Binder Design Workshop: An N-Acetyltransferase Domain

The target is an N-acetyltransferase domain-containing protein from Bacteria.

Target sequence: MTFWTAWDGDALLGCGALKSLGADHGEIKSMRTARAHLRKGVPQAVLTVLLNEAERRGYARINLETGSSPAFLPAHALYARNGFARCGPFGDYLPNAFSVFMSKALPVRPAW

Starting binder sequence: MFFLGPKYELEEQLRLLRRLIRRFKKELEQGNIDSDEFRLIADVLRMLLANPEIRERFRASRRRGGDDLPFDLDEILEAAFEFQARRRRR

Folding the sequences together gives this model.
Amino acid sequence: MTFWTAWDGDALLGCGALKSLGADHGEIKSMRTARAHLRKGVPQAVLTVLLNEAERRGYARINLETGSSPAFLPAHALYARNGFARCGPFGDYLPNAFSVFMSKALPVRPAW
Amino acid sequence: MFFLGPKYELEEQLRLLRRLIRRFKKELEQGNIDSDEFRLIADVLRMLLANPEIRERFRASRRRGGDDLPFDLDEILEAAFEFQARRRRR
């Protein structure tokens, strides 16, 4: 699992991580943003870095698990506008009422 | 805005770890433990220090004199977990 942080000078704005689930499959984890810096588009910027890295790794698909409560509606909207759609549990996850699972197909770049 | 990531290279992860430890100590000394930034710093420290290879390489870099901060990784990790436990109770 690899980890990125976002900064403005000495201020830590947010973080996110990318984990391999196998050959062509990744998981976004540990997405967090400091509320004091929300006007700078930090969640979108971190997500963009993670998606670019997933493409560089050659992943065909990327998944995530997030919360189901209303507090997570902004996260759901962020992921949806970046091409994630709801899916069933993946990897070792089991279905549960507190989790929403989402998935996005990534472009595969041929080696030719 | 700029990004620091461990591009699978331990040296970048060690630089990030040193930066976060300095910020964590500064915020503790100033009593700024209730801010969203401090919470984020503590969370990232716990995630980085959960990796034994990062901890071992950081201890090795201290023996080489590359870090001027007098601190024990176990003390930093324990403080970060103590802050997390206090937050959950609130």

Every structure and every binding outcome below is a computer prediction; nothing here has been measured in a laboratory.

Trial 1. Problem: The baseline, meaning the best design so far, is the starting binder. The mutations are P6R + D43F. Pro6, on the binder's first strand, rests against target Thr2. Asp43, on its second helix, packs against target Arg32 and forms a salt bridge with it. Relative to the baseline, is the P6R + D43F variant a tighter or a looser binder of the target?

Solution: Looser, by the prediction. The baseline stays as it was. The model does not settle on a pose for this variant, so no new contacts can be read for Arg6 or Phe43, and the two mutations cannot be told apart.

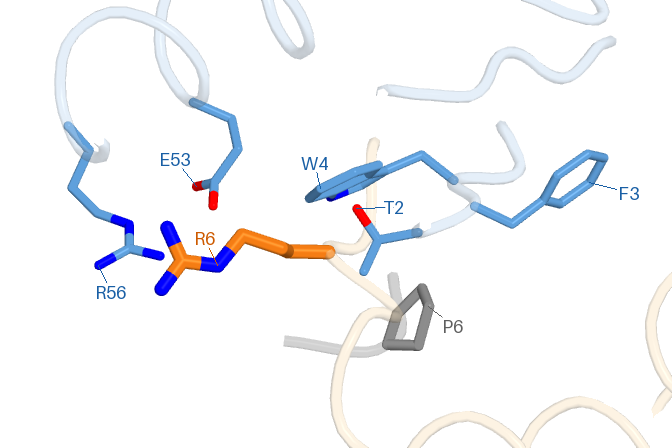
Close-up of P6R laid onto the earlier design's pose, with the old side chain gray, the new one orange and target residues Thr2, Phe3, Trp4, Glu53 and Arg56 blue. Throughout, dashed lines are the polar contacts of just the one model drawn; the text goes by what most predictions agree on, which may be fewer bonds.

Trial 2. Problem: The mutations are M1I + L4I. Met1, in the binder's leading loop, packs against target Ala6, Leu13, Val42 and Ala45. Leu4, on the first strand, hydrogen-bonds through its backbone to target Thr5 and packs on target Trp7. How would M1I + L4I change the interaction with the target?

Solution: It likely wouldn't change it; predicted binding is about the same, and the baseline is kept. Ile1 makes only slight contact with target Trp7 and Asp8. Ile4 turns to target Trp4, Ala6, Ala45, Val46 and Val49. This new greasy packing may offset what Met1 gave up.

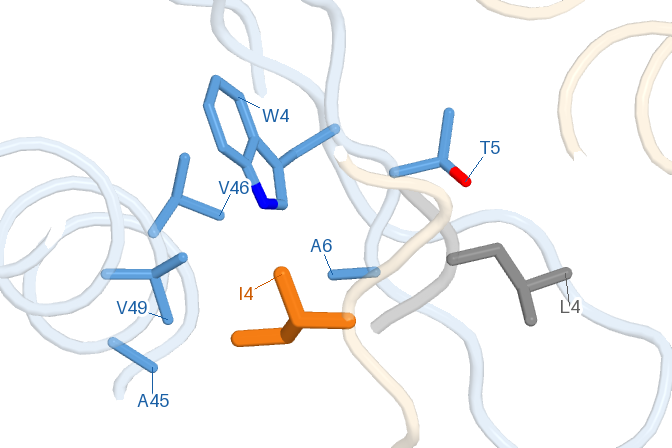
Close-up of L4I, with the old binder laid onto the new pose and target residues Trp4, Thr5, Ala6, Ala45, Val46 and Val49 shown.

Trial 3. Problem: The mutations are P6I + M47F. Pro6 still sits on target Thr2, and Met47, on the binder's second helix, packs on target Phe3 and Ser30. Does P6I + M47F cost us anything in binding to the target?

Solution: Yes, some binding is lost in the prediction, and the baseline stands. Again the model gives no dependable pose, so the contacts cannot explain the loss or assign it to Ile6 or Phe47.

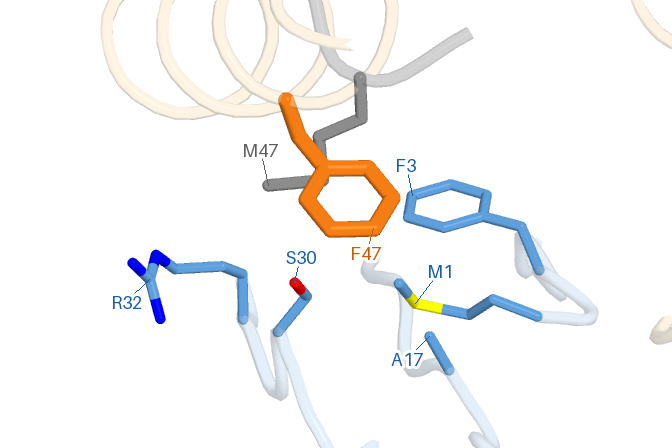
Close-up of M47F, with target residues Met1, Phe3, Ala17, Ser30 and Arg32 shown.

Trial 4. Problem: The mutations are L16Y + R19S, both on the binder's first helix. Leu16 packs on target Trp7. Arg19 packs on the same tryptophan, hydrogen-bonds to the backbone of target Gly9 and forms a salt bridge with target Asp10. Would the L16Y + R19S variant bind the target weaker than the baseline, or stronger?

Solution: Probably neither; the two are predicted to be roughly equal, and the baseline is unchanged. Tyr16 keeps the contact with target Trp7, while Ser19 loses every steady contact Arg19 had. On the second helix, Leu40 and Val44 shift their packing a little. The contacts do not clearly show why losing the salt bridge goes unpunished.

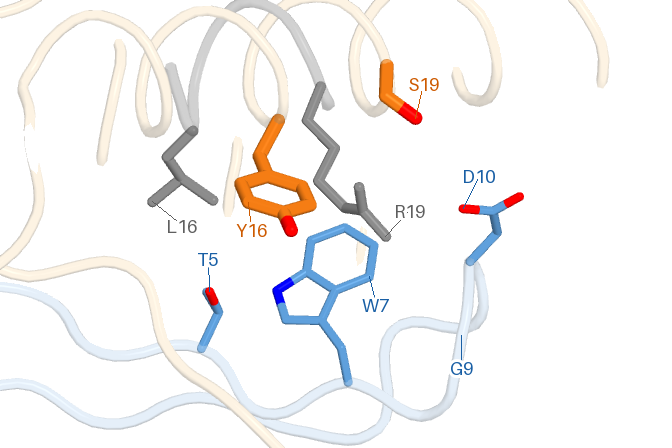
Close-up of L16Y and R19S, with target residues Thr5, Trp7, Gly9 and Asp10 shown.

Trial 5. Problem: The mutations are L16A + R23V. Leu16 packs on target Trp7, and Arg23, further along the first helix, hydrogen-bonds to the backbone of target Asp10. Tell me if L16A + R23V compromises binding.

Solution: No, binding is predicted to stay intact, about level with the baseline, which is retained. Ala16 is too short to do more than graze target Thr5. Val23 packs on target Asp10 without the hydrogen bond. Elsewhere, the binder's Lys26 now forms a salt bridge with target Asp10, and this attraction between opposite charges may make up for the loss.

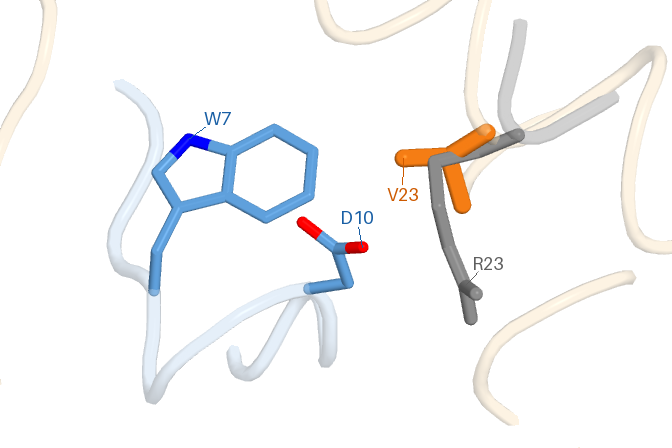
Close-up of R23V, with target residues Trp7 and Asp10 shown.

Trial 6. Problem: The mutations are L4I + Y8D, both on the first strand. Leu4 bonds through its backbone to target Thr5 and packs on target Trp7. Tyr8 has no steady contact with the target. What happens to binding in the L4I + Y8D variant?

Solution: It likely stays put, and so does the baseline. Ile4 repeats all of Leu4's contacts, and Asp8 touches the target no more than Tyr8 did. The result is unsurprising: isoleucine is as greasy as leucine and much the same size, and position 8 is idle in this pose.

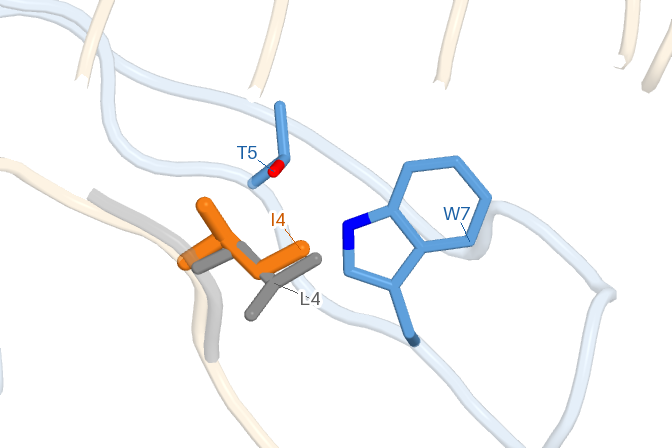
Close-up of L4I, with target residues Thr5 and Trp7 shown.

Trial 7. Problem: The mutations are L40Y + V44I, on the second helix. Leu40 packs on target Leu12, Gly14, Cys15 and Arg32. Val44 packs on target Phe3, Thr5 and Cys15. Relative to the baseline, is the L40Y + V44I variant a tighter or a looser binder of the target?

Solution: Looser, according to the prediction, so the baseline does not move. No reliable pose emerges, and the contacts cannot say which mutation matters. Both new side chains are larger than the old ones, so crowding is one possible reason.

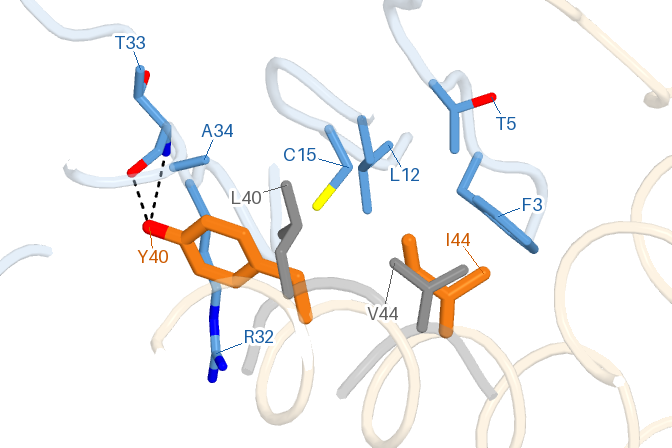
Close-up of L40Y and V44I, with target residues Phe3, Thr5, Leu12, Cys15, Arg32, Thr33 and Ala34 shown.

Trial 8. Problem: The mutations are E37K + D43M. Glu37, on the second helix, only brushes target Ala11, Leu12 and Ala34. Asp43 holds its salt bridge with target Arg32. How would E37K + D43M change the interaction with the target?

Solution: It likely wouldn't change it. The prediction is a near tie, and the baseline remains. Lys37 still only brushes target Ala34. Met43 gives up the salt bridge but packs on target Cys15, Ser30 and Arg32, and this wider packing may pay for the lost charge pair.

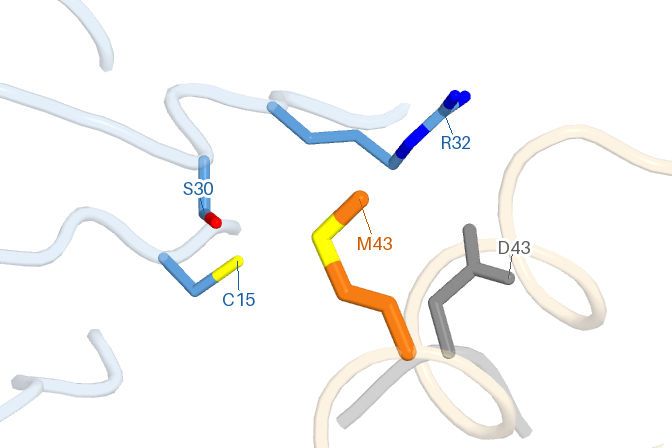
Close-up of D43M, with target residues Cys15, Ser30 and Arg32 shown.

Trial 9. Problem: The mutations are L4I + G5V, neighbors on the first strand. Leu4 bonds through its backbone to target Thr5 and packs on target Trp7. Gly5, with no side chain, makes only faint contact with target Phe3 and Trp4. Does L4I + G5V cost us anything in binding to the target?

Solution: No, it gains binding in the prediction, and both mutations are carried into a new baseline. The pose shifts. Ile4 packs on target Trp4, Ala6, Ala45, Val46 and Val49, while Val5 pairs backbone to backbone with target Thr5 and packs on target Trp7. The binder's Phe2 moves onto target Leu13, Gly41 and Val42. L4I has already appeared twice without a gain, beside other mutations, so the greasy side chain added at position 5 may be what helps.

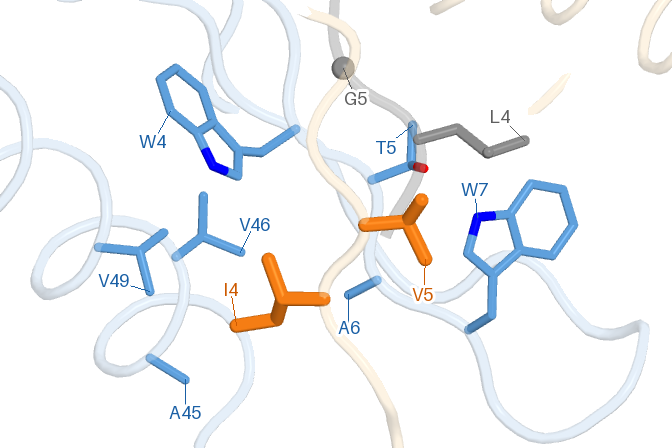
Close-up of L4I and G5V, with the old binder laid onto the new pose and target residues Trp4, Thr5, Ala6, Trp7, Ala45, Val46 and Val49 shown.

Trial 10. Problem: The mutations are F2Y + R19D. In the new baseline, Phe2 packs on target Leu13, Lys40, Gly41, Val42 and Ala45. Arg19 packs on target Trp7 and forms a salt bridge with target Asp10. Would the F2Y + R19D variant bind the target weaker than the baseline, or stronger?

Solution: Weaker, most likely, and the baseline holds. Tyr2 keeps most of the packing and even adds hydrogen bonds to the backbone of target Lys40 and Gly41. Asp19 barely reaches target Trp7. The likelier culprit is R19D, which puts a negative charge near the negative target Asp10, though the pair was not tested separately.

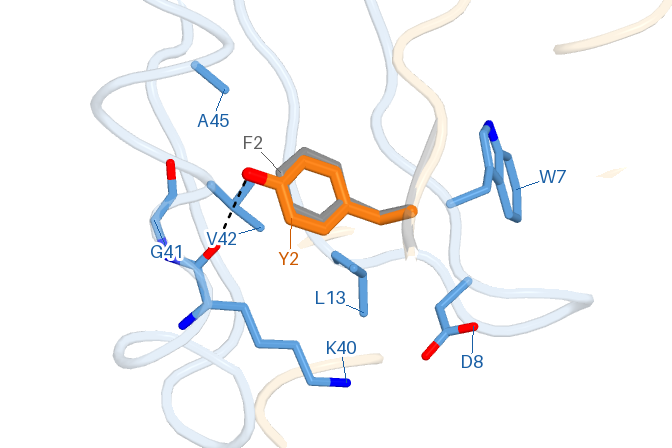
Close-up of F2Y, with target residues Trp7, Asp8, Leu13, Lys40, Gly41, Val42 and Ala45 shown.

Trial 11. Problem: The mutations are D36G + L40I, on the second helix. Asp36 packs on target Ala34. Leu40 packs on target Leu12, Leu13, Gly14, Arg32 and Ala34. Tell me if D36G + L40I compromises binding.

Solution: No, binding is predicted to hold at about the same level, and the baseline is not replaced. Gly36 has little left to touch target Ala34 with. Ile40 covers nearly the same patch, trading target Leu13 for Thr33, as might be expected from a side chain of similar size and greasiness.

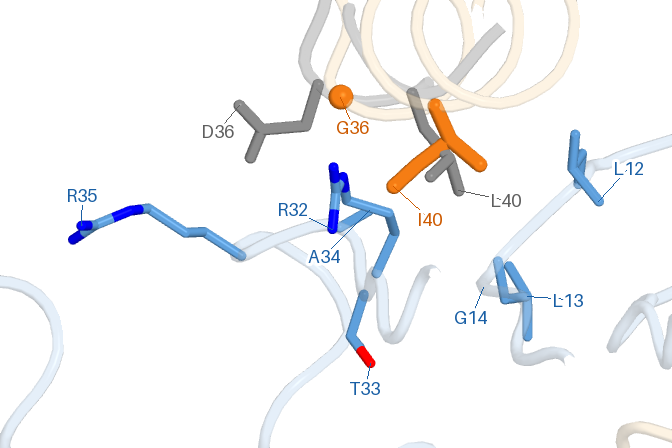
Close-up of L40I and D36G, with target residues Leu12, Leu13, Gly14, Arg32, Thr33, Ala34 and Arg35 shown.

Trial 12. Problem: The mutations are V5T + L48F. Val5 pairs backbone to backbone with target Thr5 and packs on target Trp7. Leu48, on the second helix, packs on target Phe3. What happens to binding in the V5T + L48F variant?

Solution: It likely goes down, so the baseline stays. Thr5 keeps the backbone pairing but loses the packing on target Trp7, and Phe48 still packs on target Phe3. Threonine is more polar than valine, which may make it a poorer partner for the tryptophan, but L48F could share the blame.

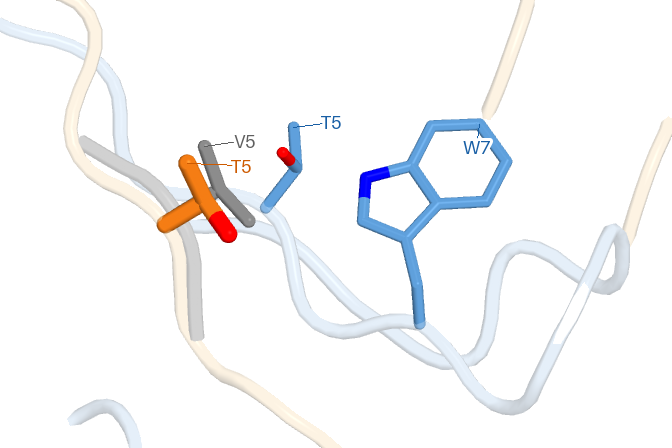
Close-up of V5T, with target residues Thr5 and Trp7 shown.

Trial 13. Problem: The mutations are Q13Y + R19W, on the first helix. Gln13 hydrogen-bonds to the backbone of target Met1 and packs on target Phe3. Arg19 packs on target Trp7 and forms a salt bridge with target Asp10. Relative to the baseline, is the Q13Y + R19W variant a tighter or a looser binder of the target?

Solution: Looser, the prediction says, and the baseline is kept. Tyr13 barely meets target Thr2 and Phe3. Trp19 packs on target Trp7 and Leu12 but, being uncharged, cannot pair with target Asp10. The added aromatic surface does not seem to repay the lost polar contacts.

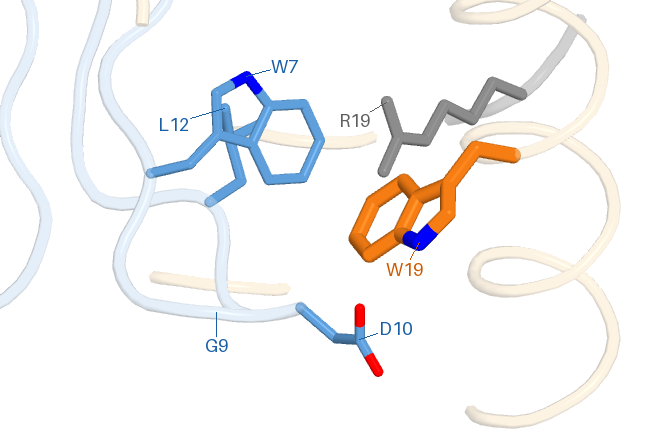
Close-up of R19W, with target residues Trp7, Gly9, Asp10 and Leu12 shown.

Trial 14. Problem: The mutations are P6R + M47E. In this baseline Pro6 packs on target Trp4, and Met47 packs on target Ser30. How would P6R + M47E change the interaction with the target?

Solution: It would strengthen it, by the prediction, and both mutations join the baseline. The pose shifts again. Arg6 pairs backbone to backbone with target Thr5 and packs on target Trp7. Glu47 packs on target Phe3 and Ser30, hydrogen-bonds to Ser30 and forms a salt bridge with target Arg32. Phe3 of the binder takes over from Phe2 on target Leu13, Gly41 and Val42. Glutamate's negative charge suits the positive arginine, but the pair's shares cannot be separated.

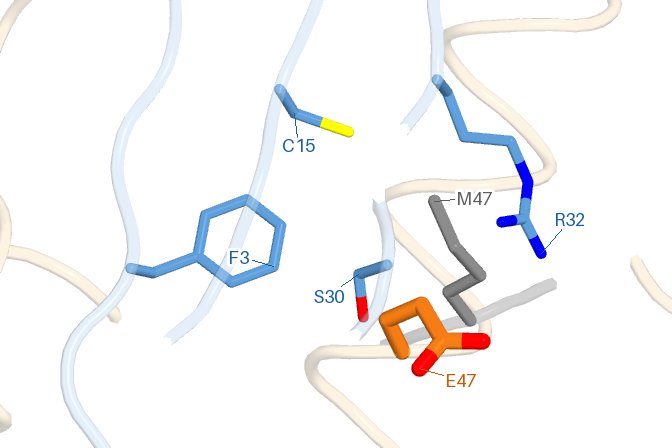
Close-up of M47E, with target residues Phe3, Cys15, Ser30 and Arg32 shown.

Trial 15. Problem: The mutations are F3E + Y8D. Phe3 now packs on target Leu13, Lys40, Gly41, Val42 and Ala45. Tyr8, idle at the start, now pairs through its backbone with target Phe3, packs on target Phe3, Trp4 and Thr5, and hydrogen-bonds to target Thr5 and Trp7. Does F3E + Y8D cost us anything in binding to the target?

Solution: Yes, a large share of the predicted binding is lost, and the baseline stands. Glu3 keeps only a backbone pairing with target Trp7, and Asp8 reaches only target Thr2. Phe2 swings back to target Leu13, Gly41 and Val42, but Ile4 and Arg6 lose their backbone pairings. Two small charged side chains probably cannot replace the packing of two aromatic ones.

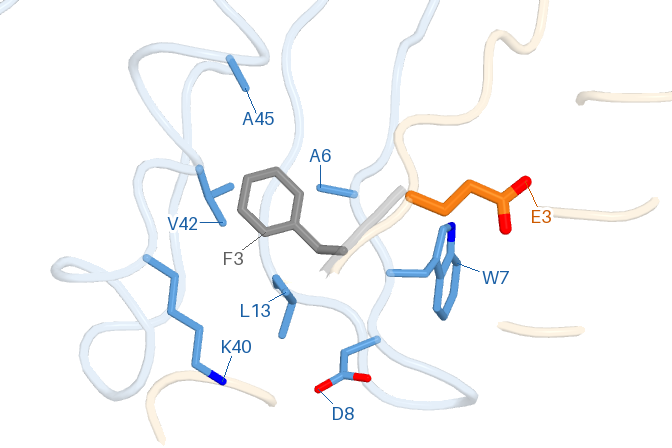
Close-up of F3E, with target residues Ala6, Trp7, Asp8, Leu13, Lys40, Val42 and Ala45 shown.

Trial 16. Problem: The mutations are L20G + D43N. Leu20, on the first helix, just grazes target Trp7. Asp43 packs on target Arg32 and forms a salt bridge with it. Would the L20G + D43N variant bind the target weaker than the baseline, or stronger?

Solution: Weaker, most likely, and the baseline is unchanged. Gly20 makes no steady contact. Asn43 still packs on target Arg32, but it is neutral, so the salt bridge is gone. Unlike methionine in the earlier trial, asparagine brings no broader packing in exchange, which may matter here.

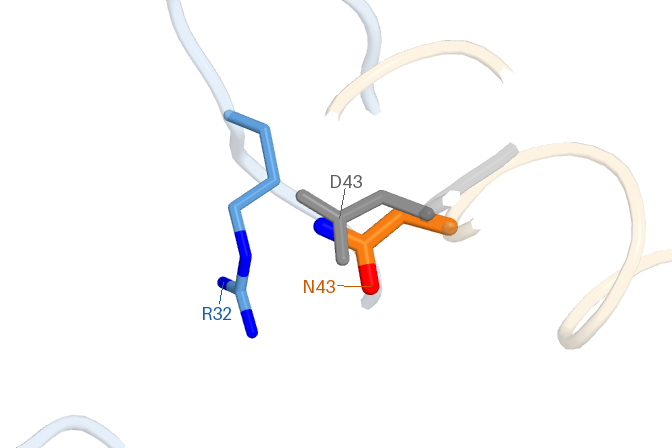
Close-up of D43N, with target residue Arg32 shown.

Trial 17. Problem: The mutations are L40M + D43F, on the second helix. Leu40 packs on target Leu12, Leu13, Gly14 and Arg32, and Asp43 holds its salt bridge with target Arg32. Tell me if L40M + D43F compromises binding.

Solution: It doesn't; it is predicted to strengthen it, and both mutations enter the baseline. Met40 packs on target Leu12, Gly14, Arg32, Thr33 and Ala34. Phe43 packs on target Cys15, Ser30 and Arg32. The broader packing may outweigh the lost salt bridge. D43F fared poorly beside P6R in the starting design, so its value seems to depend on its surroundings.

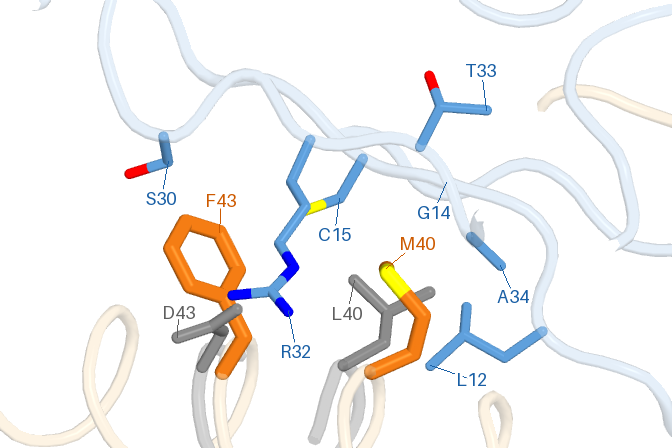
Close-up of L40M and D43F, with target residues Leu12, Gly14, Cys15, Ser30, Arg32, Thr33 and Ala34 shown.

Trial 18. Problem: The mutations are F3W + Y8S. Phe3 packs on target Leu13, Gly41, Val42 and Ala45. Tyr8 has the same strand pairing, packing and hydrogen bonds as in the F3E + Y8D trial. What happens to binding in the F3W + Y8S variant?

Solution: It likely goes down, and the baseline stays. Trp3 leaves the patch for target Trp7, Asp8 and Gly9, and Phe2 moves in to cover target Leu13, Lys40 and Gly41. Ser8 touches only target Thr2. Serine is too small to replace tyrosine's packing, which may explain part of the loss.

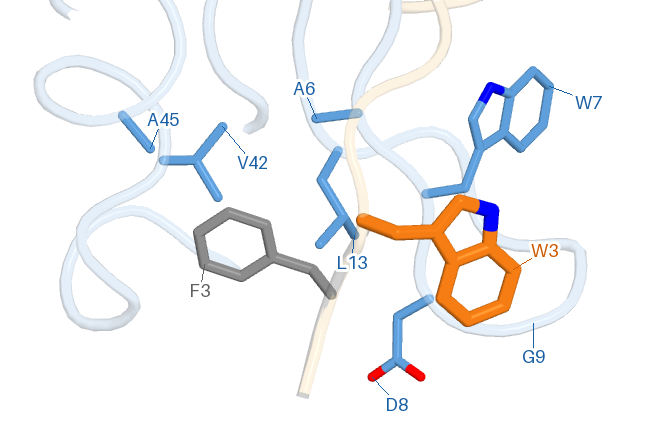
Close-up of F3W, with target residues Ala6, Trp7, Asp8, Gly9, Leu13, Val42 and Ala45 shown.

The overall best is therefore the design from the L40M + D43F trial. It carries L4I, G5V, P6R, L40M, D43F and M47E, and is predicted to bind far better than the starting binder.

Final binder sequence: MFFIVRKYELEEQLRLLRRLIRRFKKELEQGNIDSDEFRMIAFVLRELLANPEIRERFRASRRRGGDDLPFDLDEILEAAFEFQARRRRR

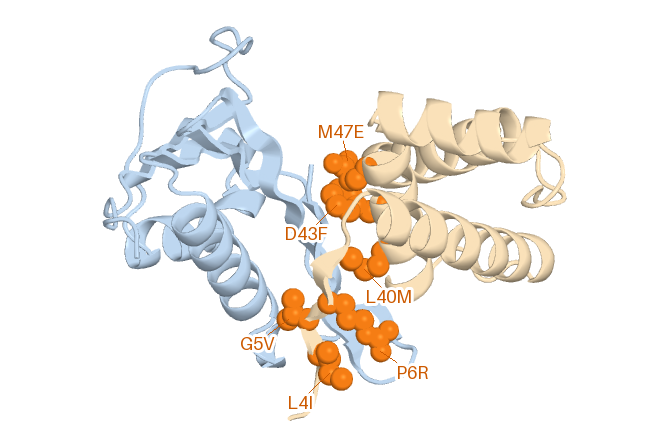
The whole final complex, with the target pale blue, the binder pale orange and the side chains that differ from the start shown as orange spheres.

What does this target want from a binder? The predictions favor a phenylalanine from the leading loop on target Leu13, Gly41, Val42 and Ala45. In the final design this is Phe3, and both replacements tried there lose binding, though each came with a change at Tyr8. Tyr8 itself looks worth keeping once the strand has shifted into contact. Along that strand, the predictions favor greasy, branched side chains at positions 4 and 5 and arginine at 6, which helps only in some combinations.

On the second helix, position 40 favors a flexible or branched greasy side chain over tyrosine. Position 43 favors broad packing against target Arg32, with phenylalanine best in the final setting, and asparagine looks poor. Glutamate at 47 suits the ground near target Ser30 and Arg32. On the first helix, arginine at 19 is the safer choice beside target Trp7 and Asp10: serine was tolerated early on, but aspartate and tryptophan came with losses. The predictions advise against negative charge on the greasy patch or near target Asp10, and against judging a mutation from a single pairing.